Designing a minibinder against a DsrE family protein

The surface that this binder covers is built mostly from helices and loops, with hydrophobic side chains lying among polar and charged ones. It belongs to a DsrE family protein from Bacteroidota, and the sequence shown may be just one domain.

Target: MKKFLFLVAVILLSSNLYSQLPPYLEGKLIYPVLNFHPFMGVIKTENTSLTYNEDIEYKVVIDVYDRIKDSTQINDALREAARTYNLNVANGVPAEKLKMAVVVHGGACQAILDDATYQDKYGVPNPNIPLIARMSEDGVKFYVCAQSIGILQIPRESLAPQIEVSLSAKTALITLDQMGYSYLNVNED

Starting binder, 63 residues: GMTLEEAEQLLEYFYSIMDESVEKGKLGASNLSDDEIDLLFDALDVVASGQDGDDSSRRRFFF

Folding the sequences together gives this model.
């Protein structure tokens, strides 16, 4: 009994290291703007090509549809949207010149619930809220697909306050494309 | 892959659960897991296509 409990305790303690950066990256990462998760980091790199070009409008739309895998953690696709913001700033794009939109649909709609609604379902405050609030303060626009929240029967009043409702992800992506936004898919599936 | 009949049965089941939750003043998806929400969207795609689903094709009709 005691040896088994000790072994389980050791296993549980080592699982905490599973979400950390590999040791060989320590001291090699920068976080130009966003630092809500270690994997938002950018590896310091000198003398690169395709750097900031002042004649280009840097507009990007991030497609986010991956469901929550761990309700206590920032959604993986939202984390990658944040890293994409950091990558552009690290590439020399002035933050005020970067225009980012995030389009949320499918199961990812659960990640943008307000704290009260998220806590009622998952038993914890929404870990995405501080990230969404900060990115919105930096000018990032968050859009949700009304088709998705209609399908899931999510009232728009239950969403984080920064979320704007679009008719659909498809029409939002088409509109942003016509406005000159480059499309990026950061979902695993 | 999910058959058309399975998709129709899943949708009927999931919407009965969500309707009951809303009648009780809760979020529609309150009693659906994130895995079940994925399955709901997969079932919607199957029904919308009118044919059995497979893993190589995702239409996302409802986005």
């Amino acid at each position: 009994m005691k040896k088994f409990l000790f072994l389980v305790a050791v296993i549980l303690l080592s699982s905490n290291l599973y979400s950390q950066l590999p040791p060989y990256l320590e001291g090699k990462l920068i976080y130009p703007v966003l630092n809500f998760h270690p994997f938002m980091g950018v590896i310091k790199t000198e003398n690169t090509s395709l750097t900031y070009n002042e004649d280009i409008e840097y507009k990007v739309v991030i497609d986010v549809y991956d469901r929550i895998k761990d309700s206590t953690q920032i959604n993986d696709a939202l984390r990658e949207a944040a890293r994409t913001y950091n990558l552009n700033v690290a590439n020399g794009v002035p933050a005020e010149k970067l225009k980012m939109a995030v389009v949320v649909h499918g199961g990812a709609c659960q990640a943008i619930l307000d704290d009260a609604t998220y806590q009622d379902k998952y038993g914890v405050p929404n870990p995405n809220i501080p990230l969404i609030a900060r990115m919105s303060e930096d000018g990032v626009k968050f859009y949700v697909c009304a088709q998705s929240i209609g399908i899931l029967q999510i009232p728009r009043e239950s969403l984080a306050p920064q979320i704007e409702v679009s008719l659909s992800a498809k029409t939002a992506l088409i509109t942003l494309d016509q406005m000159g936004y480059s499309y990026l898919n950061v979902n695993e599936d | 892959g999910m058959t058309l009949e399975e998709a129709e049965q899943l949708l009927e089941y999931f919407y009965s659960i969500m309707d009951e939750s809303v009648e009780k003043g809760k979020l529609g998806a309150s009693n659906l897991s994130d895995d079940e929400i994925d399955l709901l969207f997969d079932a919607l795609d199957v029904v919308a296509s009118g044919q059995d689903g497979d893993d190589s094709s995702r239409r996302r009709f409802f986005f």

Every structure and every change in binding described here comes from computation, not measurement. Mutations are always in the binder. Each mutant is made from the baseline, the best design up to that point, and compared with it.

What happens when isoleucine 37 is changed to glutamate? In the binder's second helix, Ile37 rests against the target's Gln110 and Leu152.

Prediction: Binding is expected to be far weaker, and the baseline stays. The mutant cannot be placed reliably on the target. A charged group probably pays heavily for giving up water beside the hydrophobic Leu152.

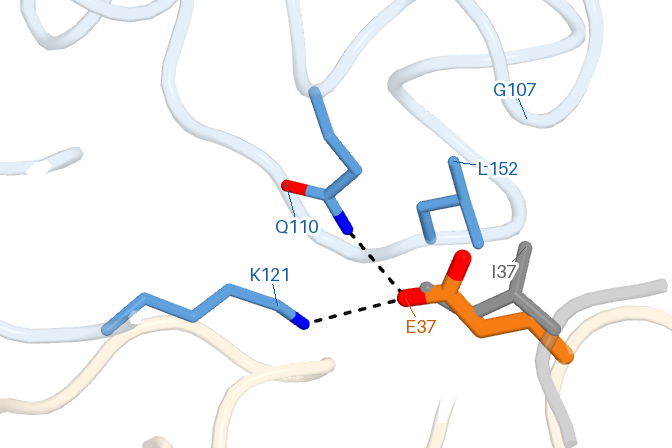
Isoleucine 37 to glutamate near target Gln110 and Leu152, with the old side chain gray, the new one orange and target residues blue. These views use one predicted model apiece and draw its polar contacts as dashes; some don't hold up in repeat predictions, and the text doesn't count them.

How does the binder respond to aspartate 38 to glycine together with phenylalanine 41 to leucine? Both lie in the second helix, where Asp38 forms a salt bridge with target Arg67 and Phe41 lies against target Gly106, Ile151 and Leu152.

Prediction: The modelled interface deteriorates, so the pair is dropped. No dependable pose emerges. Glycine cannot form the salt bridge and leucine offers less hydrophobic surface, but either or both could be responsible.

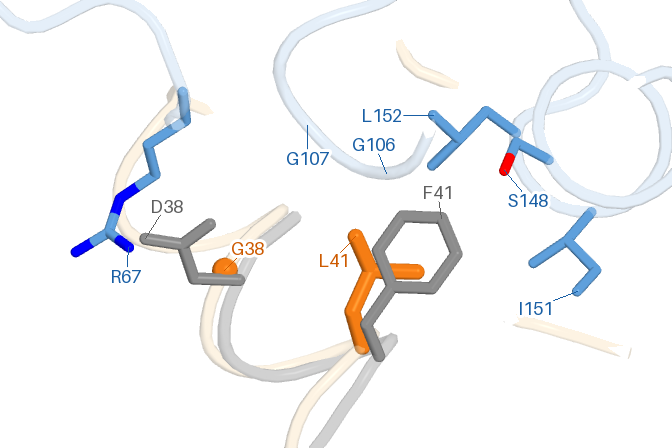
Aspartate 38 to glycine and phenylalanine 41 to leucine, with target Arg67, Gly106, Ile151 and Leu152.

What does tyrosine 15 to phenylalanine do? From the first helix, Tyr15 makes a hydrogen bond to the backbone of target Ile151.

Prediction: Computed binding is about the same, and tyrosine stays. Lacking the hydroxyl, Phe15 only grazes the target's Ile151 and Gln153, which suggests that the hydrogen bond contributes little.

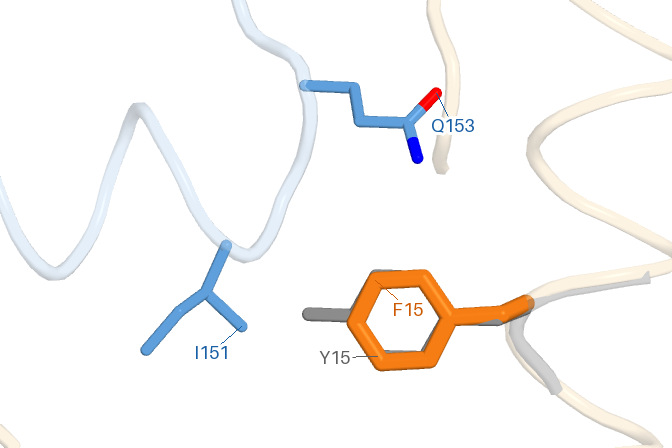
Tyrosine 15 to phenylalanine, with target Ile151 and Gln153.

What about aspartate 34 to serine with leucine 44 to phenylalanine, both in the second helix? Asp34 sits against target Arg67 and Tyr122, hydrogen bonding to the tyrosine, while Leu44 touches target Ile151.

Prediction: This mutant is inferior by the score and is set aside. Its position on the target is uncertain. Serine may be too short to replace the aspartate, or the ring may crowd Ile151; the two effects cannot be separated.

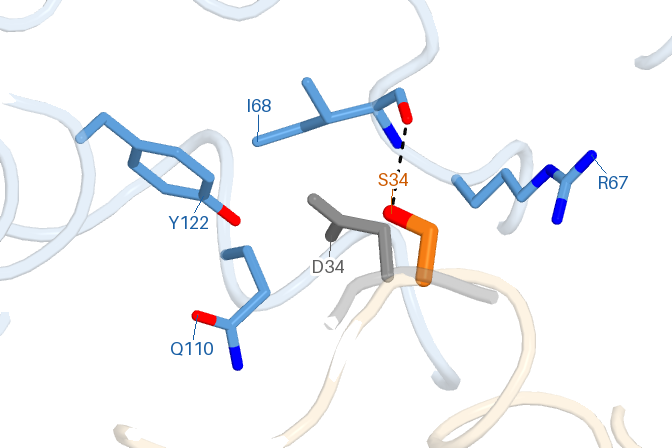
Aspartate 34 to serine, with target Arg67 and Tyr122.

How does aspartate 35 to glutamate fare? Asp35, in the second helix, forms a salt bridge with target Arg67.

Prediction: The modelled interface improves, and this mutant becomes the baseline. Glu35 lies against Arg67 without the salt bridge. The binder's Met18, Leu27 and Phe63 gain contact with the target's Gln153, Pro155 and Ala169, respectively. Meanwhile, binder Tyr15 and Asp19 lose their hydrogen bonds, and Val22 leaves target Gln153. The binder may be settling differently, but these contacts do not clearly explain the gain.

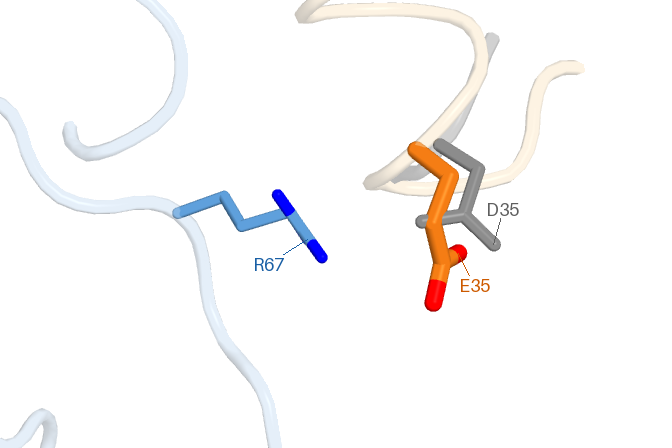
Aspartate 35 to glutamate, with target Arg67.

What follows from methionine 18 to alanine? Met18 reaches from the first helix to the target's Leu152 and Gln153.

Prediction: The mutation is predicted to weaken binding and is not kept. Ala18 hardly reaches Gln153, although binder Ala29 now meets target Leu152. The long methionine probably covers that leucine in a way a methyl group cannot.

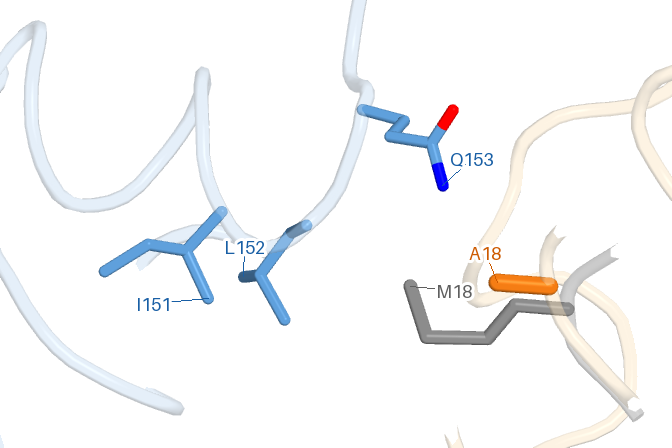
Methionine 18 to alanine, with target Leu152 and Gln153.

What if aspartate 34 goes to methionine? This is the second-helix residue that touches target Arg67 and hydrogen bonds to target Tyr122.

Prediction: Computed binding is much weaker, so aspartate remains. The model finds no convincing placement. Like the earlier serine, methionine lacks a carboxylate, which seems well suited to accepting the tyrosine's hydrogen bond beside a positive arginine.

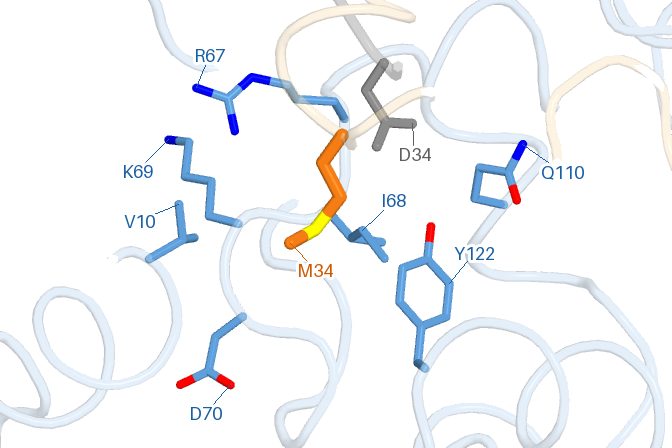
Aspartate 34 to methionine, with target Arg67, Ile68 and Tyr122.

How do glutamate 35 to glycine and isoleucine 37 to leucine behave together? In the second helix, Glu35 touches target Arg67, and Ile37 touches target Gln110 and Leu152.

Prediction: The modelled interface deteriorates sharply, and the baseline stands. The binding arrangement is left in doubt. Glycine may loosen the helix, and leucine, though hydrophobic, branches differently from isoleucine. Neither can be blamed alone.

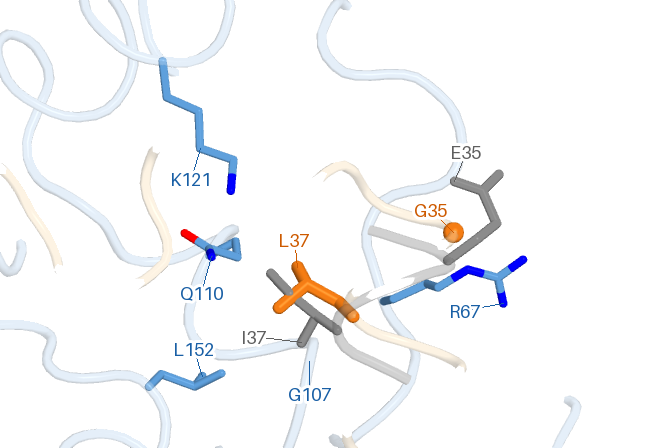
Glutamate 35 to glycine and isoleucine 37 to leucine, with target Arg67, Gln110 and Leu152.

What comes of leucine 40 to tyrosine plus phenylalanine 63 to methionine? Leu40, in the second helix, only brushes target Ile151 and Leu152. Phe63 ends the binder's tail and lies against target His105, Ala169 and Lys170.

Prediction: By the score the mutant is roughly level with the baseline, which is retained. Tyr40 settles against Ile151, Met63 keeps only Ala169, and binder Phe41 loses contact with target Ser148. Gains and losses may cancel, or both positions may be tolerant.

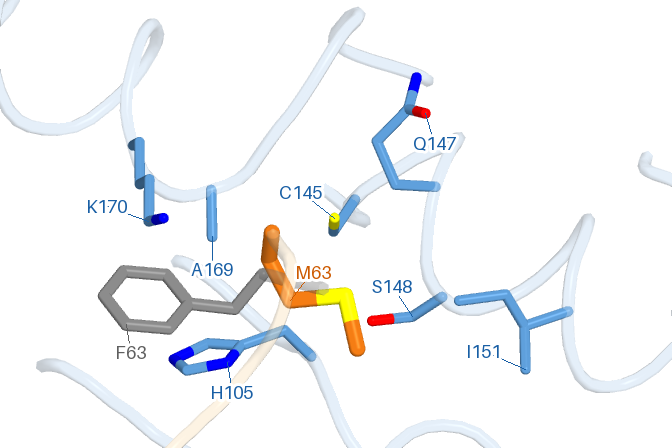
Phenylalanine 63 to methionine, with target His105, Ala169 and Lys170.

What is the effect of arginine 60 to alanine? Arg60, also in the tail, leans on target Tyr65.

Prediction: There is little change in computed binding, and the mutation is not adopted. Ala60 gives up Tyr65, while its backbone hydrogen bonds to target Lys170. The tail apparently can adjust to losing this long side chain.

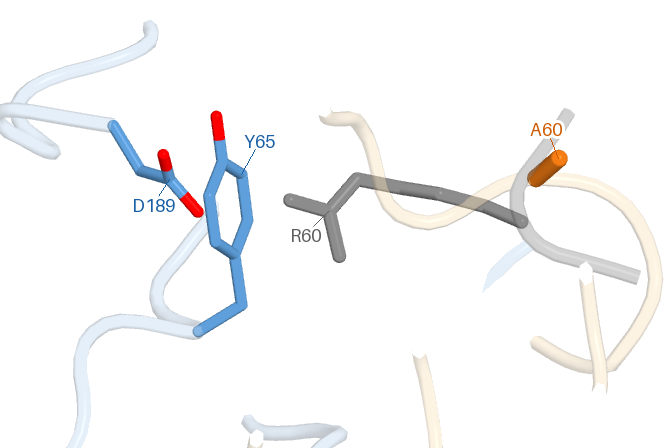
Arginine 60 to alanine, with target Tyr65 and Asp189.

How about leucine 32 to glutamine with phenylalanine 41 to isoleucine? In the loop between the helices, the backbone of Leu32 hydrogen bonds to target Lys121. Phe41 now contacts target Gly106, Ser148, Ile151 and Leu152.

Prediction: The pair is far inferior by the score and is discarded. No trustworthy complex results. Isoleucine, like leucine before it, may fail to fill the ring's space, but a polar residue at 32 could also unsettle the loop.

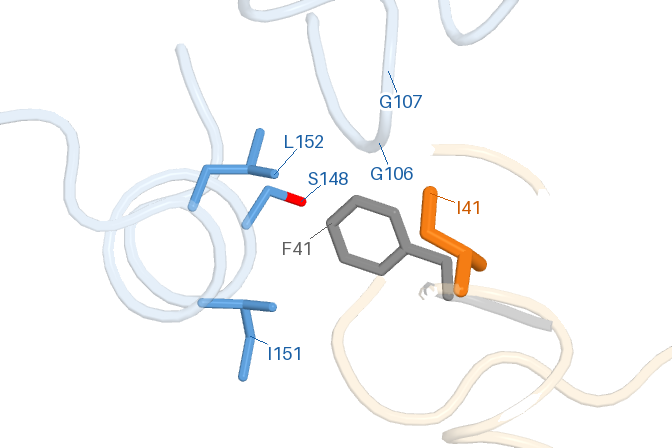
Phenylalanine 41 to isoleucine, laid onto the earlier design's pose, with target Gly106, Ser148, Ile151 and Leu152.

What happens with serine 30 to lysine? Ser30, in the same loop, makes only glancing contact with target Lys121.

Prediction: Binding is expected to be stronger, and Lys30 joins Glu35 in the baseline. The lysine forms a salt bridge with target Asp120 and a hydrogen bond to its backbone. Binder Val22 returns to target Gln153, and binder Leu27 trades target Pro155 for Leu113 and Lys121. The likely benefit is a long, positive side chain reaching an acid that serine did not engage.

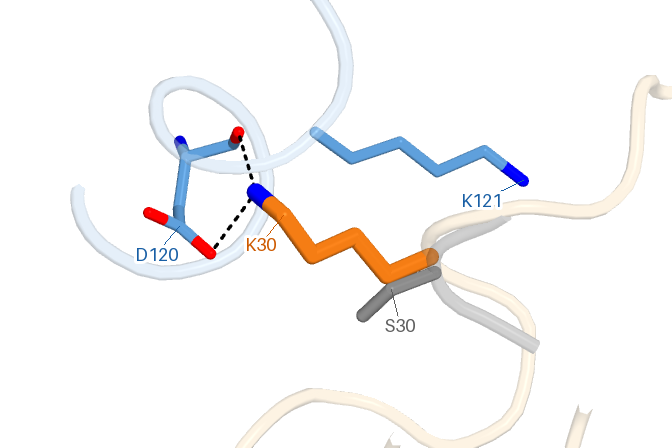
Serine 30 to lysine, with target Asp120 and Lys121.

How does the design take aspartate 19 to tyrosine alongside isoleucine 37 to tyrosine? Asp19, in the first helix, now scarcely meets target Gln153, while Ile37 still rests against target Gln110 and Leu152.

Prediction: These mutations are predicted to weaken binding greatly, and neither is kept. The binder has no well-defined position. A bulky ring may not fit at 37, in keeping with the other substitutions there, though Tyr19 could contribute.

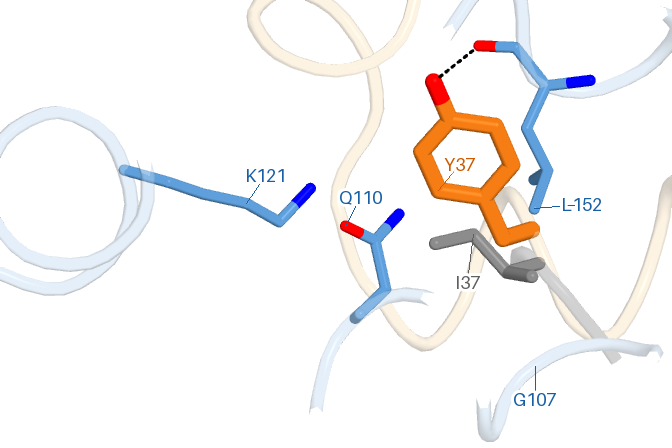
Isoleucine 37 to tyrosine, with target Gln110, Lys121 and Leu152.

What do leucine 27 to valine and alanine 29 to serine do in the connecting loop? Leu27 contacts target Leu113, Thr117, Lys121 and Ile154, and the backbone of Ala29 hydrogen bonds to Lys121.

Prediction: The modelled interface improves, and both mutations enter the baseline. Val27 keeps Thr117 and Ile154. Ser29 retains the Lys121 bond, adds a hydrogen bond to target Gln110, and lies against target Leu152, bonding backbone to backbone. Binder Gly28 gains backbone hydrogen bonds with target Leu152 and Gln153, and binder Lys26 forms a salt bridge with target Asp120. The smaller valine may let the loop sit closer while serine's hydroxyl anchors it, but neither mutation is tested alone.

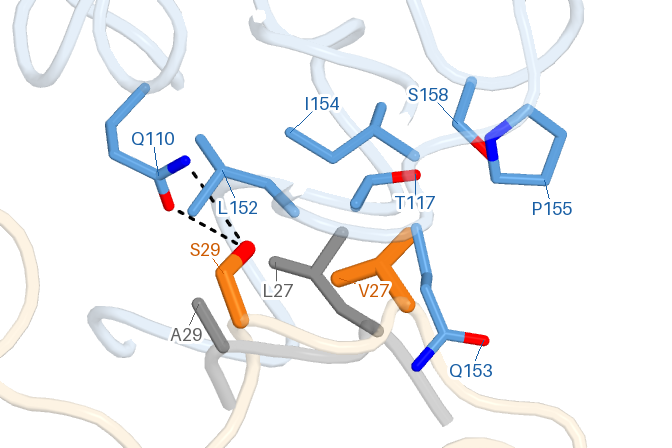
Leucine 27 to valine and alanine 29 to serine, with target Gln110, Thr117, Leu152 and Ile154.

What does phenylalanine 61 to tyrosine bring? In the tail, Phe61 just skims target Lys170.

Prediction: Computed binding is essentially unchanged, and phenylalanine stays. Tyr61 is equally marginal, and binder Phe62 loses contact with target Ile151. The added hydroxyl seems to find no useful partner.

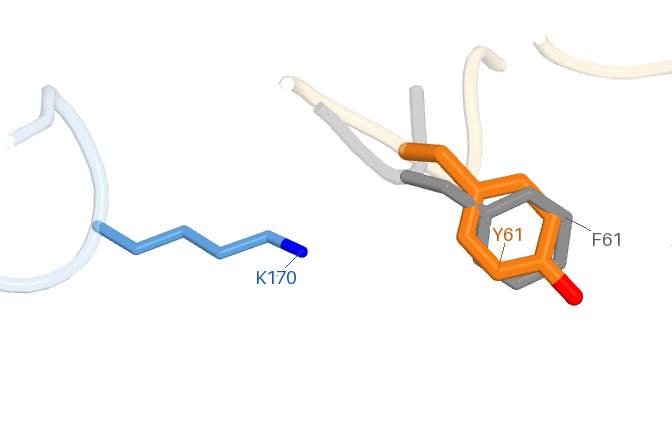
Phenylalanine 61 to tyrosine, with target Lys170.

The best design overall carries aspartate 35 to glutamate, serine 30 to lysine, leucine 27 to valine and alanine 29 to serine. Its predicted binding is far stronger than that of the starting binder, and its interface is modelled with confidence.

Final binder: GMTLEEAEQLLEYFYSIMDESVEKGKVGSKNLSDEEIDLLFDALDVVASGQDGDDSSRRRFFF

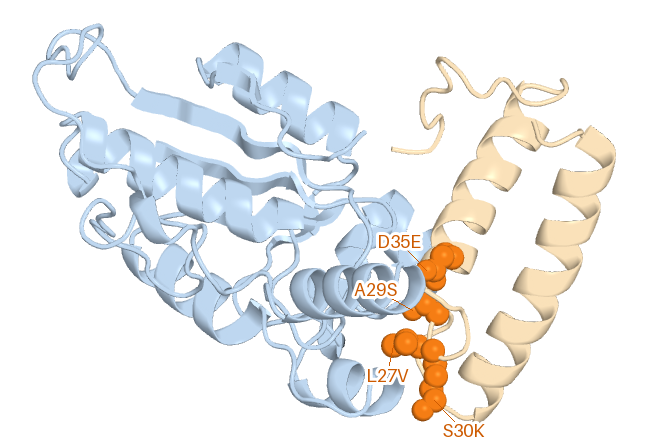
The whole final complex, with the target pale blue, the binder pale orange and side chains that differ from the start as orange spheres.

For this target, the predictions favor hydrophobic cover over its Ile151 and Leu152. The binder supplies this through Ile37 and Phe41, supported by Leu40, Leu44 and Phe62, although the evidence for Phe41 comes only from double mutants. Methionine is preferred to alanine at 18, even though it is not among the final design's main contacts.

Beside that patch, the predictions favor acidic binder residues near the target's Arg67 and Tyr122: aspartate at 34, probably aspartate at 38, and glutamate at 35 for less clear reasons. In the connecting loop, they favor lysine at 30 facing target Asp120, and valine at 27 paired with serine at 29, with the loop's backbone hydrogen bonded to the target. Binder positions 15, 60 and 61 appear tolerant of the substitutions tried. The clearest things to avoid are a negative charge at 37 and a hydrophobic replacement at 34; reshaping the side chain at 37 or removing the ring at 41 also looks risky.